The target is ribonuclease H.

Target sequence: MYKVFSDGACKGNPGPAGIGFVIYDDDGEKVYECSTYIGEGTNNIAEYTAVLEAIKVIKQRLTEDTANGNLTGKNEKVIFHLDSELVVRQLNGIYKVKDPTLKKIFFKILEELKGMEYEVVHVPRDQNKVADRLSKRALNVTNSAY

Starting minibinder sequence: DELIERRALASFEQLLRYMRNRFAHNPKMAELAREIARRAAQQPTPAEKFRYALRQFMIAEELDEILEAEEEAQNQ

Here is the predicted structure of the unmutated complex.
Amino acid sequence: MYKVFSDGACKGNPGPAGIGFVIYDDDGEKVYECSTYIGEGTNNIAEYTAVLEAIKVIKQRLTEDTANGNLTGKNEKVIFHLDSELVVRQLNGIYKVKDPTLKKIFFKILEELKGMEYEVVHVPRDQNKVADRLSKRALNVTNSAY
Amino acid sequence: DELIERRALASFEQLLRYMRNRFAHNPKMAELAREIARRAAQQPTPAEKFRYALRQFMIAEELDEILEAEEEAQNQ
Repeated sequence: MYKVFSDGACKGNPGPAGIGFVIYDDDGEKVYECSTYIGEGTNNIAEYTAVLEAIKVIKQRLTEDTANGNLTGKNEKVIFHLDSELVVRQLNGIYKVKDPTLKKIFFKILEELKGMEYEVVHVPRDQNKVADRLSKRALNVTNSAY
Repeated sequence: DELIERRALASFEQLLRYMRNRFAHNPKMAELAREIARRAAQQPTPAEKFRYALRQFMIAEELDEILEAEEEAQNQ
């Protein structure tokens, strides 16, 4: 099982946008993180884009695990965690997606989820701080070295 | 091989669940979702089931928007 935490950030709405996500394995180990500027967007575009990019990373890892003969029985459900209740409800079919730009990203997400067992869940903002920091770091030219 | 097929079937079933939730608001759209599910299940492979269902869902989304726009126009 993989756990994904993701968030988007935007300076203005619309404005410069960034995405952040982190992926944990079943043992709670961080296996990937991303902080990336995505250009002009909105808060919702950034949040959707973060989910889409996380899906692509996970699909690549599942492909590599299969190619390496890694058959530990962890062919695995993915749980996406977001702190936006609106976006969670849209990704679960409870609320419609009206904006044409969001719809394009949304249908790309559905297409990329082919072959993946997943859930999308809401988490409180205080449980999404890592993803929030990563998304905002993408908008800040002054980063601390780790 | 069986693992790849299991994942494809699971993703197809999840897409059908998504579509059912999305169209529960309108009895006509709910019936369309059930028809799409039935026809998609008749496709020969899990990948074809998924592709069929996704394409029909995209068309159904457009239909739902047209119907809502027509209702709004009648209420003007």

Every structure here, and every gain, loss or tie in binding, is computed rather than measured.

## Round 1: glutamate 61 to aspartate

As I read the prediction, mutating the binder's glutamate 61 to aspartate is a gain for binding. Glu61, in helix 3, rests against the target's Phe107. Aspartate keeps that contact and adds a salt bridge to target Lys103. The charge is the same, so the benefit probably comes from placement, with the shorter side chain holding its carboxylate where the lysine can meet it. This variant becomes the working design.

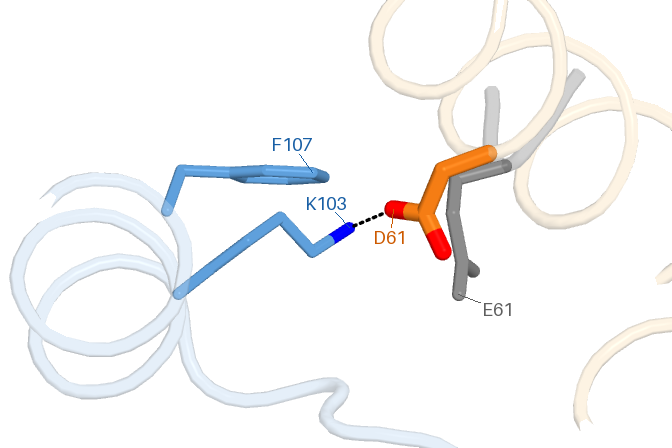
Glutamate 61 to aspartate, with the old side chain in gray, the new one in orange, and target Lys103 and Phe107 in blue. The close-ups each come from a single predicted structure, whose polar contacts are dashed; the text goes by what most predictions agree on, which may be fewer bonds.

## Round 2: arginine 7 to glutamine

Next to the working design, the arginine 7 to glutamine variant is predicted to bind about equally well. Arg7, in helix 1, lies against target Gly115, while glutamine only grazes that glycine and target Glu76. The positive charge seems dispensable here, but with nothing gained, Arg7 stays.

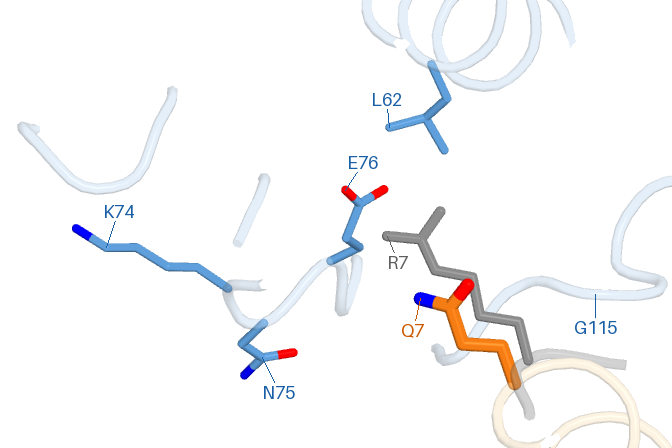
Arginine 7 to glutamine, with target Asn75, Glu76 and Gly115.

## Round 3: serine 11 to tryptophan

Changing serine 11 to tryptophan is expected to lower binding sharply. Ser11, in helix 1, nestles against target Lys114 and Gly115 and hydrogen bonds to the glycine's backbone. With tryptophan, the binder cannot be placed reliably on the target. A serine so close to the target's main chain probably leaves no room for a double ring. Ser11 is retained.

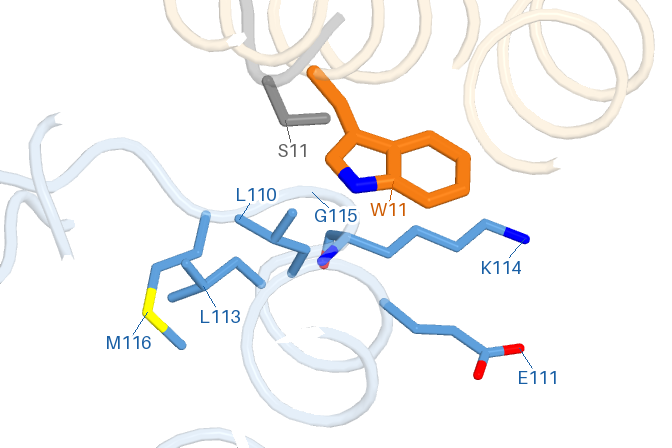
Serine 11 to tryptophan, with target Lys114, Gly115 and Met116.

## Round 4: arginine 22 to serine

Mutating arginine 22 to serine likely makes the binder neither tighter nor looser than the working design, according to the prediction. Arg22, in helix 1, shares a backbone hydrogen bond with target Gly93 and leans on both it and target Lys96, bringing like charges together. Serine merely brushes the lysine. Relief from repulsion may offset the lost contacts, and Arg22 remains.

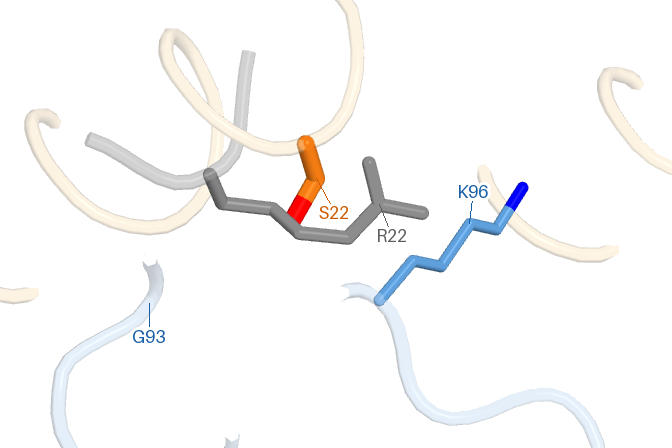
Arginine 22 to serine, with target Gly93 and Lys96.

## Round 5: aspartate 64 to tyrosine

For the aspartate 64 to tyrosine variant, the modelled interface is weaker. Asp64, in helix 3, forms a salt bridge with target Lys96. The uncharged tyrosine cannot replace that pairing, and its ring finds no lasting contact of its own. The working design keeps Asp64.

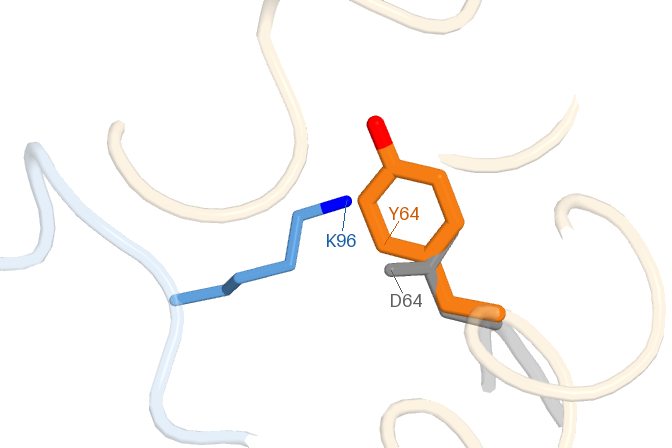
Aspartate 64 to tyrosine, with target Lys96.

## Round 6: isoleucine 4 to glutamate

The way I see it, isoleucine 4 to glutamate is a non-event for predicted binding. Ile4, early in helix 1, only skims target Thr66, and glutamate has no consistent partner. Such a peripheral position can apparently go from hydrophobic to charged at little cost. The mutation is not carried forward.

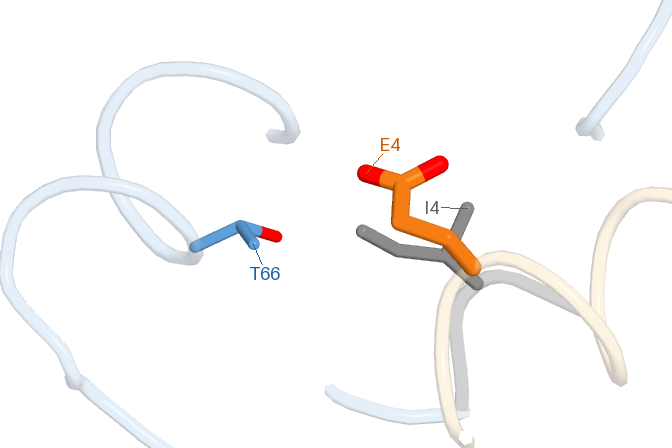
Isoleucine 4 to glutamate, with target Thr66.

## Round 7: aspartate 64 to serine

Compared with the working design, the aspartate 64 to serine variant is computed to bind worse. The salt bridge to target Lys96 dwindles to a glancing contact. A small neutral residue and a large one have now both fallen short here, which points to the missing charge more than to size. Asp64 stays.

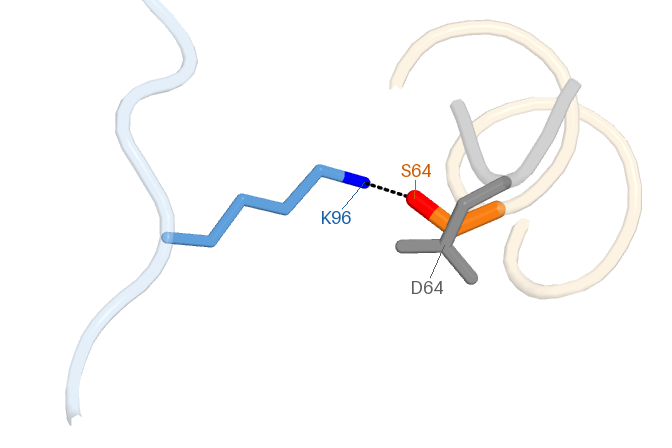
Aspartate 64 to serine, with target Lys96.

## Round 8: phenylalanine 50 to alanine

Introducing the phenylalanine 50 to alanine mutation is predicted to lower binding. Phe50, in helix 3, sits against target Lys114, and alanine loses that contact. Lysine has a long hydrocarbon stem beneath its charged tip, and the ring plausibly covers surface that a methyl group cannot reach. Phe50 is kept.

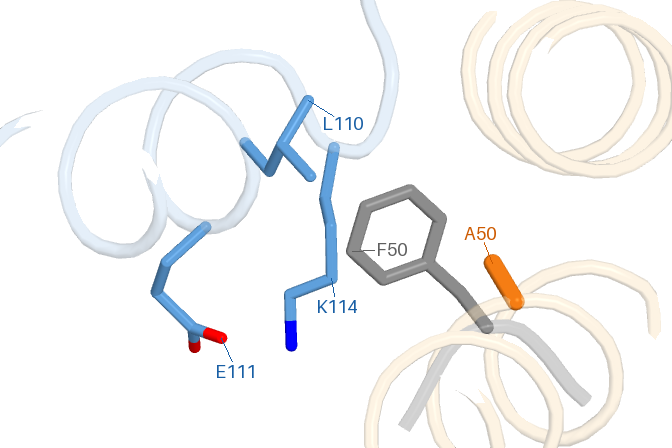
Phenylalanine 50 to alanine, with target Leu110, Glu111 and Lys114.

## Round 9: aspartate 1 to asparagine

Aspartate 1 to asparagine is expected to make the binder tighter than the working design. The mutation removes a negative charge from the loop at the start of the chain. Neither residue holds a stable contact with the target, so the contacts do not explain the gain. Asn1 joins Asp61 in the working design.

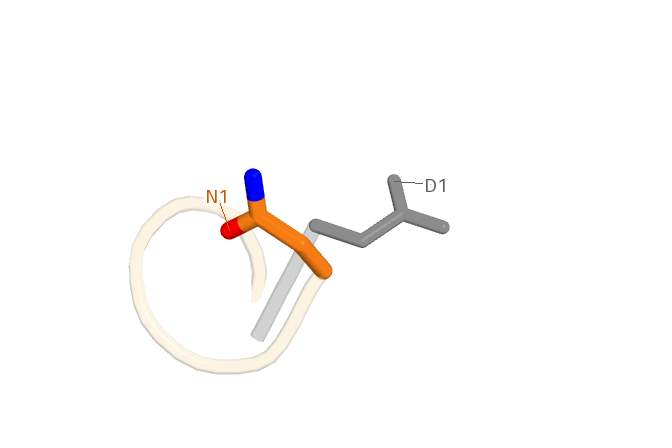
Aspartate 1 to asparagine, with no target residue near enough to be drawn.

## Round 10: arginine 22 to leucine

For the arginine 22 to leucine variant, the predicted interface is stronger. Leucine fits against target Gly93, Tyr95 and Lys96, although arginine's backbone hydrogen bond to the glycine is absent from this model. Like serine, it removes the positive charge beside the lysine, but it also offers a substantial nonpolar surface, which may be the difference. The binder's Gln14 and Tyr18 rearrange their hydrogen bonds too. Leu22 enters the working design.

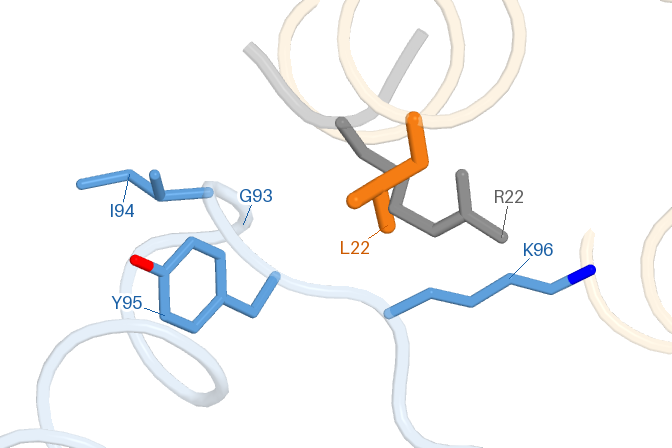
Arginine 22 to leucine, with target Gly93, Tyr95 and Lys96.

## Round 11: arginine 7 to alanine

I read arginine 7 to alanine as a large predicted loss for binding. Arginine's contact with target Gly115 fades to light touches on that glycine and target Asn75, and the binder's Gln14 and Tyr18 return to their earlier hydrogen bonds. Since glutamine is tolerated, albeit in an earlier working design, length may matter more than charge. The contacts only partly account for so large a drop. Arg7 stays.

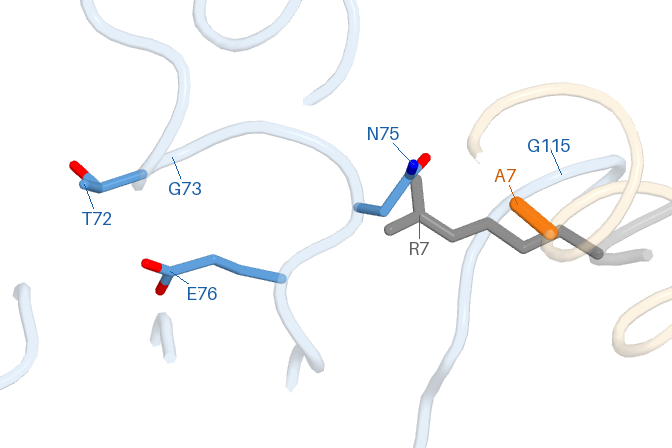
Arginine 7 to alanine, with target Asn75, Glu76 and Gly115.

## Round 12: glutamate 65 to tyrosine

Beside the working design, the glutamate 65 to tyrosine variant is modelled as binding about equally well. Glu65, in helix 3, forms salt bridges with target Lys96 and Lys103, whereas tyrosine makes only faint contact with these and target Lys98. Neighboring acidic residues on the binder may already satisfy the lysines, so a salt bridge in a model need not be essential. Glu65 remains.

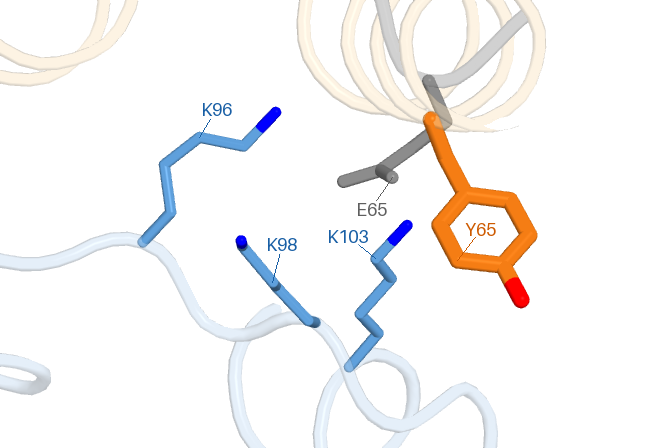
Glutamate 65 to tyrosine, with target Lys96, Lys98 and Lys103.

## Round 13: methionine 58 to glutamate

Changing methionine 58 to glutamate is computed to reduce binding. Both side chains reach from helix 3 to target Phe107, so the contact survives while its chemistry changes. Flexible, nonpolar methionine suits an aromatic ring, whereas a carboxylate probably pays a price for shedding water there. The working design keeps Met58.

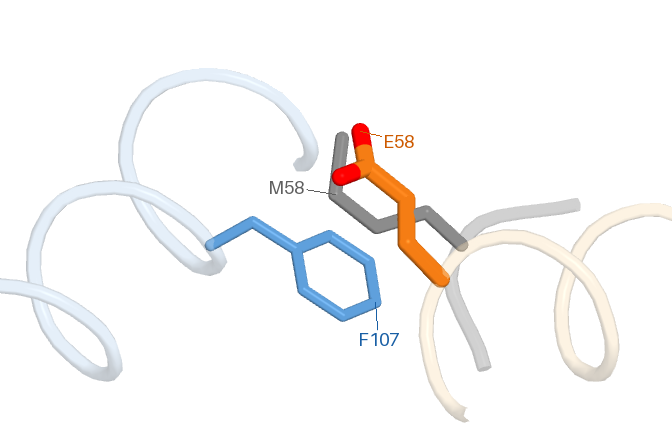
Methionine 58 to glutamate, with target Phe107.

## Round 14: leucine 22 to glutamate

Leucine 22 to glutamate is predicted to make the binder far looser than the working design. Glutamate still meets target Lys96 and gains a salt bridge to target Lys103, but gives up leucine's contacts with target Gly93 and Tyr95. Meanwhile, the binder's Asp61 and Glu65 lose their salt bridges to target Lys96. The extra acid seems to disturb existing charge pairs while sacrificing nonpolar contact. Leu22 stays.

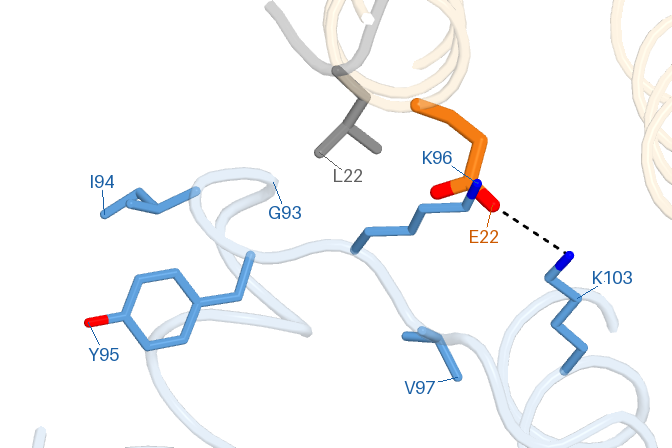
Leucine 22 to glutamate, with target Gly93, Tyr95, Lys96 and Lys103.

## Round 15: leucine 15 to tryptophan

For the leucine 15 to tryptophan variant, computed binding is much worse. Leu15, in helix 1, only just reaches target Leu110, yet tryptophan leaves the complex without a trustworthy arrangement. A light contact need not mean spare room, and the bulky ring may crowd either the interface or the binder's own fold. Leu15 is retained.

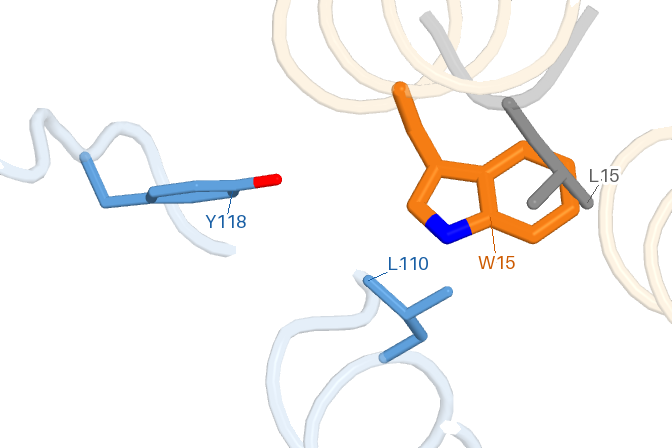
Leucine 15 to tryptophan, with target Leu110 and Tyr118.

## Round 16: tyrosine 18 to valine

As I see it, tyrosine 18 to valine is a gain for predicted binding. Tyr18, in helix 1, touches target Leu91, Asn92, Gly93 and Leu110 and hydrogen bonds to the Leu91 backbone. Valine keeps only the Asn92 contact, so the local picture does not explain the result.

Elsewhere, the binder's Arg6 gains a salt bridge to target Glu117, its Ala10 meets that same glutamate, and its Ser11 settles back against target Gly115, though its Arg7, Gln14 and Leu22 give up contacts. The smaller residue may let the whole helix seat more favorably. Val18 is carried forward.

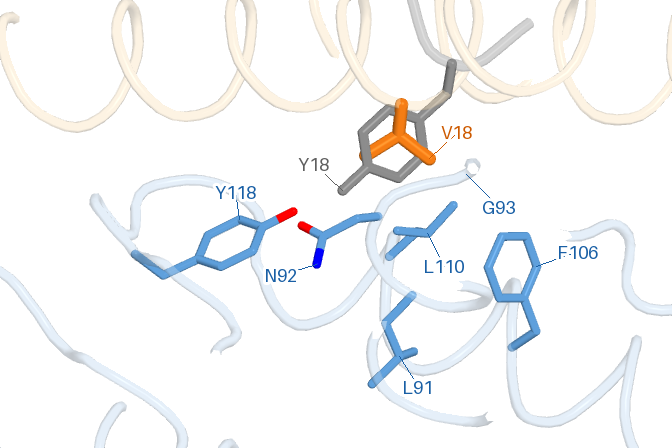
Tyrosine 18 to valine, with target Leu91, Asn92, Gly93 and Leu110.

## Round 17: serine 11 to methionine

Next to the working design, the serine 11 to methionine variant is expected to bind far worse. Methionine stretches along the target from Gly115 to Tyr118 but lacks serine's hydrogen bond to the glycine backbone. The binder's Arg6 and Ala10 also lose hold of target Glu117. As with tryptophan, bulk probably prevents a close approach to this loop. Ser11 stays.

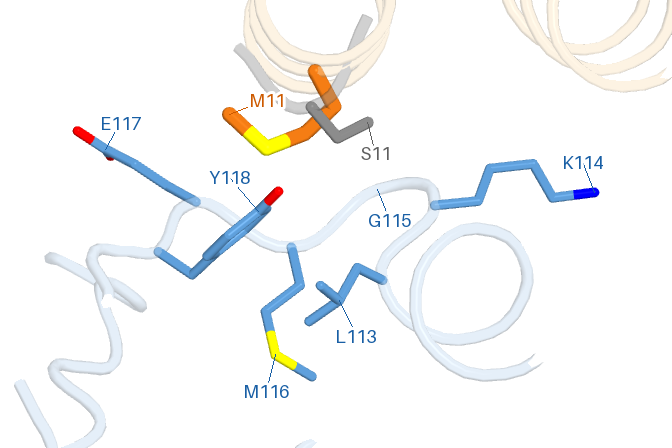
Serine 11 to methionine, with target Gly115, Met116, Glu117 and Tyr118.

## Round 18: phenylalanine 57 to methionine

Introducing the phenylalanine 57 to methionine mutation leaves predicted binding essentially intact. Either side chain, projecting from helix 3, presses against target Phe107 and Leu110. This patch seems to need a sizable hydrophobic partner, though not necessarily an aromatic one. Phe57 remains in the working design.

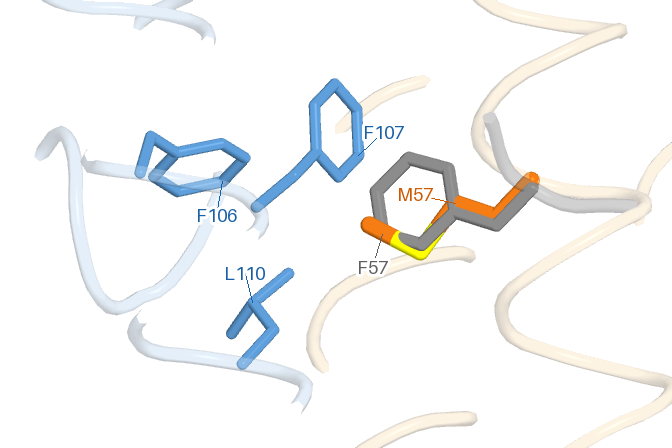
Phenylalanine 57 to methionine, with target Phe106, Phe107 and Leu110.

## Round 19: leucine 22 to isoleucine

Leucine 22 to isoleucine is modelled as making the binder neither tighter nor looser than the working design. In these models, both residues touch target Gly93 and share a backbone hydrogen bond with it, while isoleucine trades contact with target Lys96 for target Phe106. Either branched hydrophobic shape appears to serve, and Leu22 is kept.

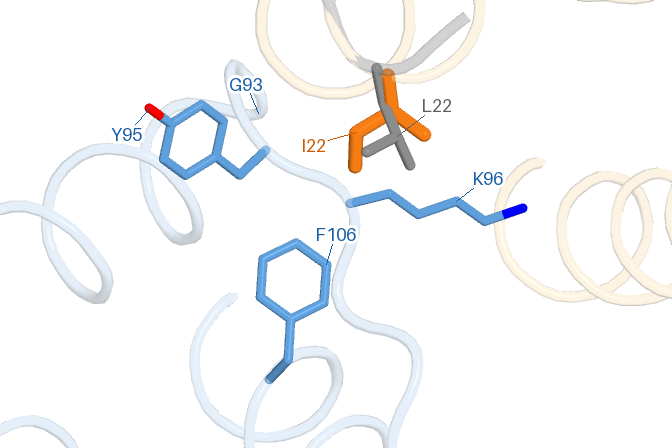
Leucine 22 to isoleucine, with target Gly93, Lys96 and Phe106.

## The final design

The best design overall carries aspartate 1 to asparagine, tyrosine 18 to valine, arginine 22 to leucine and glutamate 61 to aspartate. It is predicted to bind far better than the start, and its interface is modelled with confidence.

Final sequence: NELIERRALASFEQLLRVMRNLFAHNPKMAELAREIARRAAQQPTPAEKFRYALRQFMIADELDEILEAEEEAQNQ

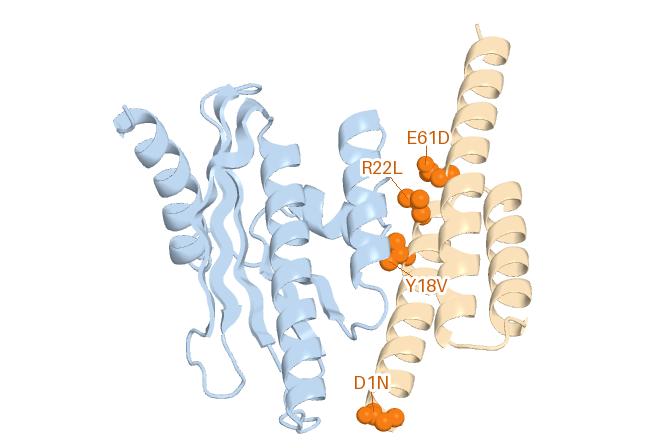
The whole final complex, with the target in pale blue, the binder in pale orange, and the side chains that differ from the start as orange spheres.

## What this target wants from a binder

Along the binder's helix 1, the predictions favor a close fit against the target's loops. Position 11 does best as a small serine that hydrogen bonds to the backbone of target Gly115. Leucine is preferred to tryptophan at 15, and valine to tyrosine at 18. Position 7 favors a long polar side chain, and position 22 a branched hydrophobic one beside target Gly93. Outside the interface, asparagine is favored over aspartate at position 1, for no evident reason.

Along helix 3, the predictions favor a hydrophobic stretch followed by an acidic one. The binder's Phe50 covers target Lys114, its Met58 meets target Phe107, and phenylalanine or methionine at 57 spans target Phe107 and Leu110. Aspartates at 61 and 64 pair with target Lys103 and Lys96 respectively, while the charge at 65 appears optional.

The changes to avoid in the binder, on these predictions, are added bulk at 11 or 15, trimming 7 or 50 to alanine, removing the charge at 64, and placing glutamate at 22 or 58, even on a target surface so rich in lysine.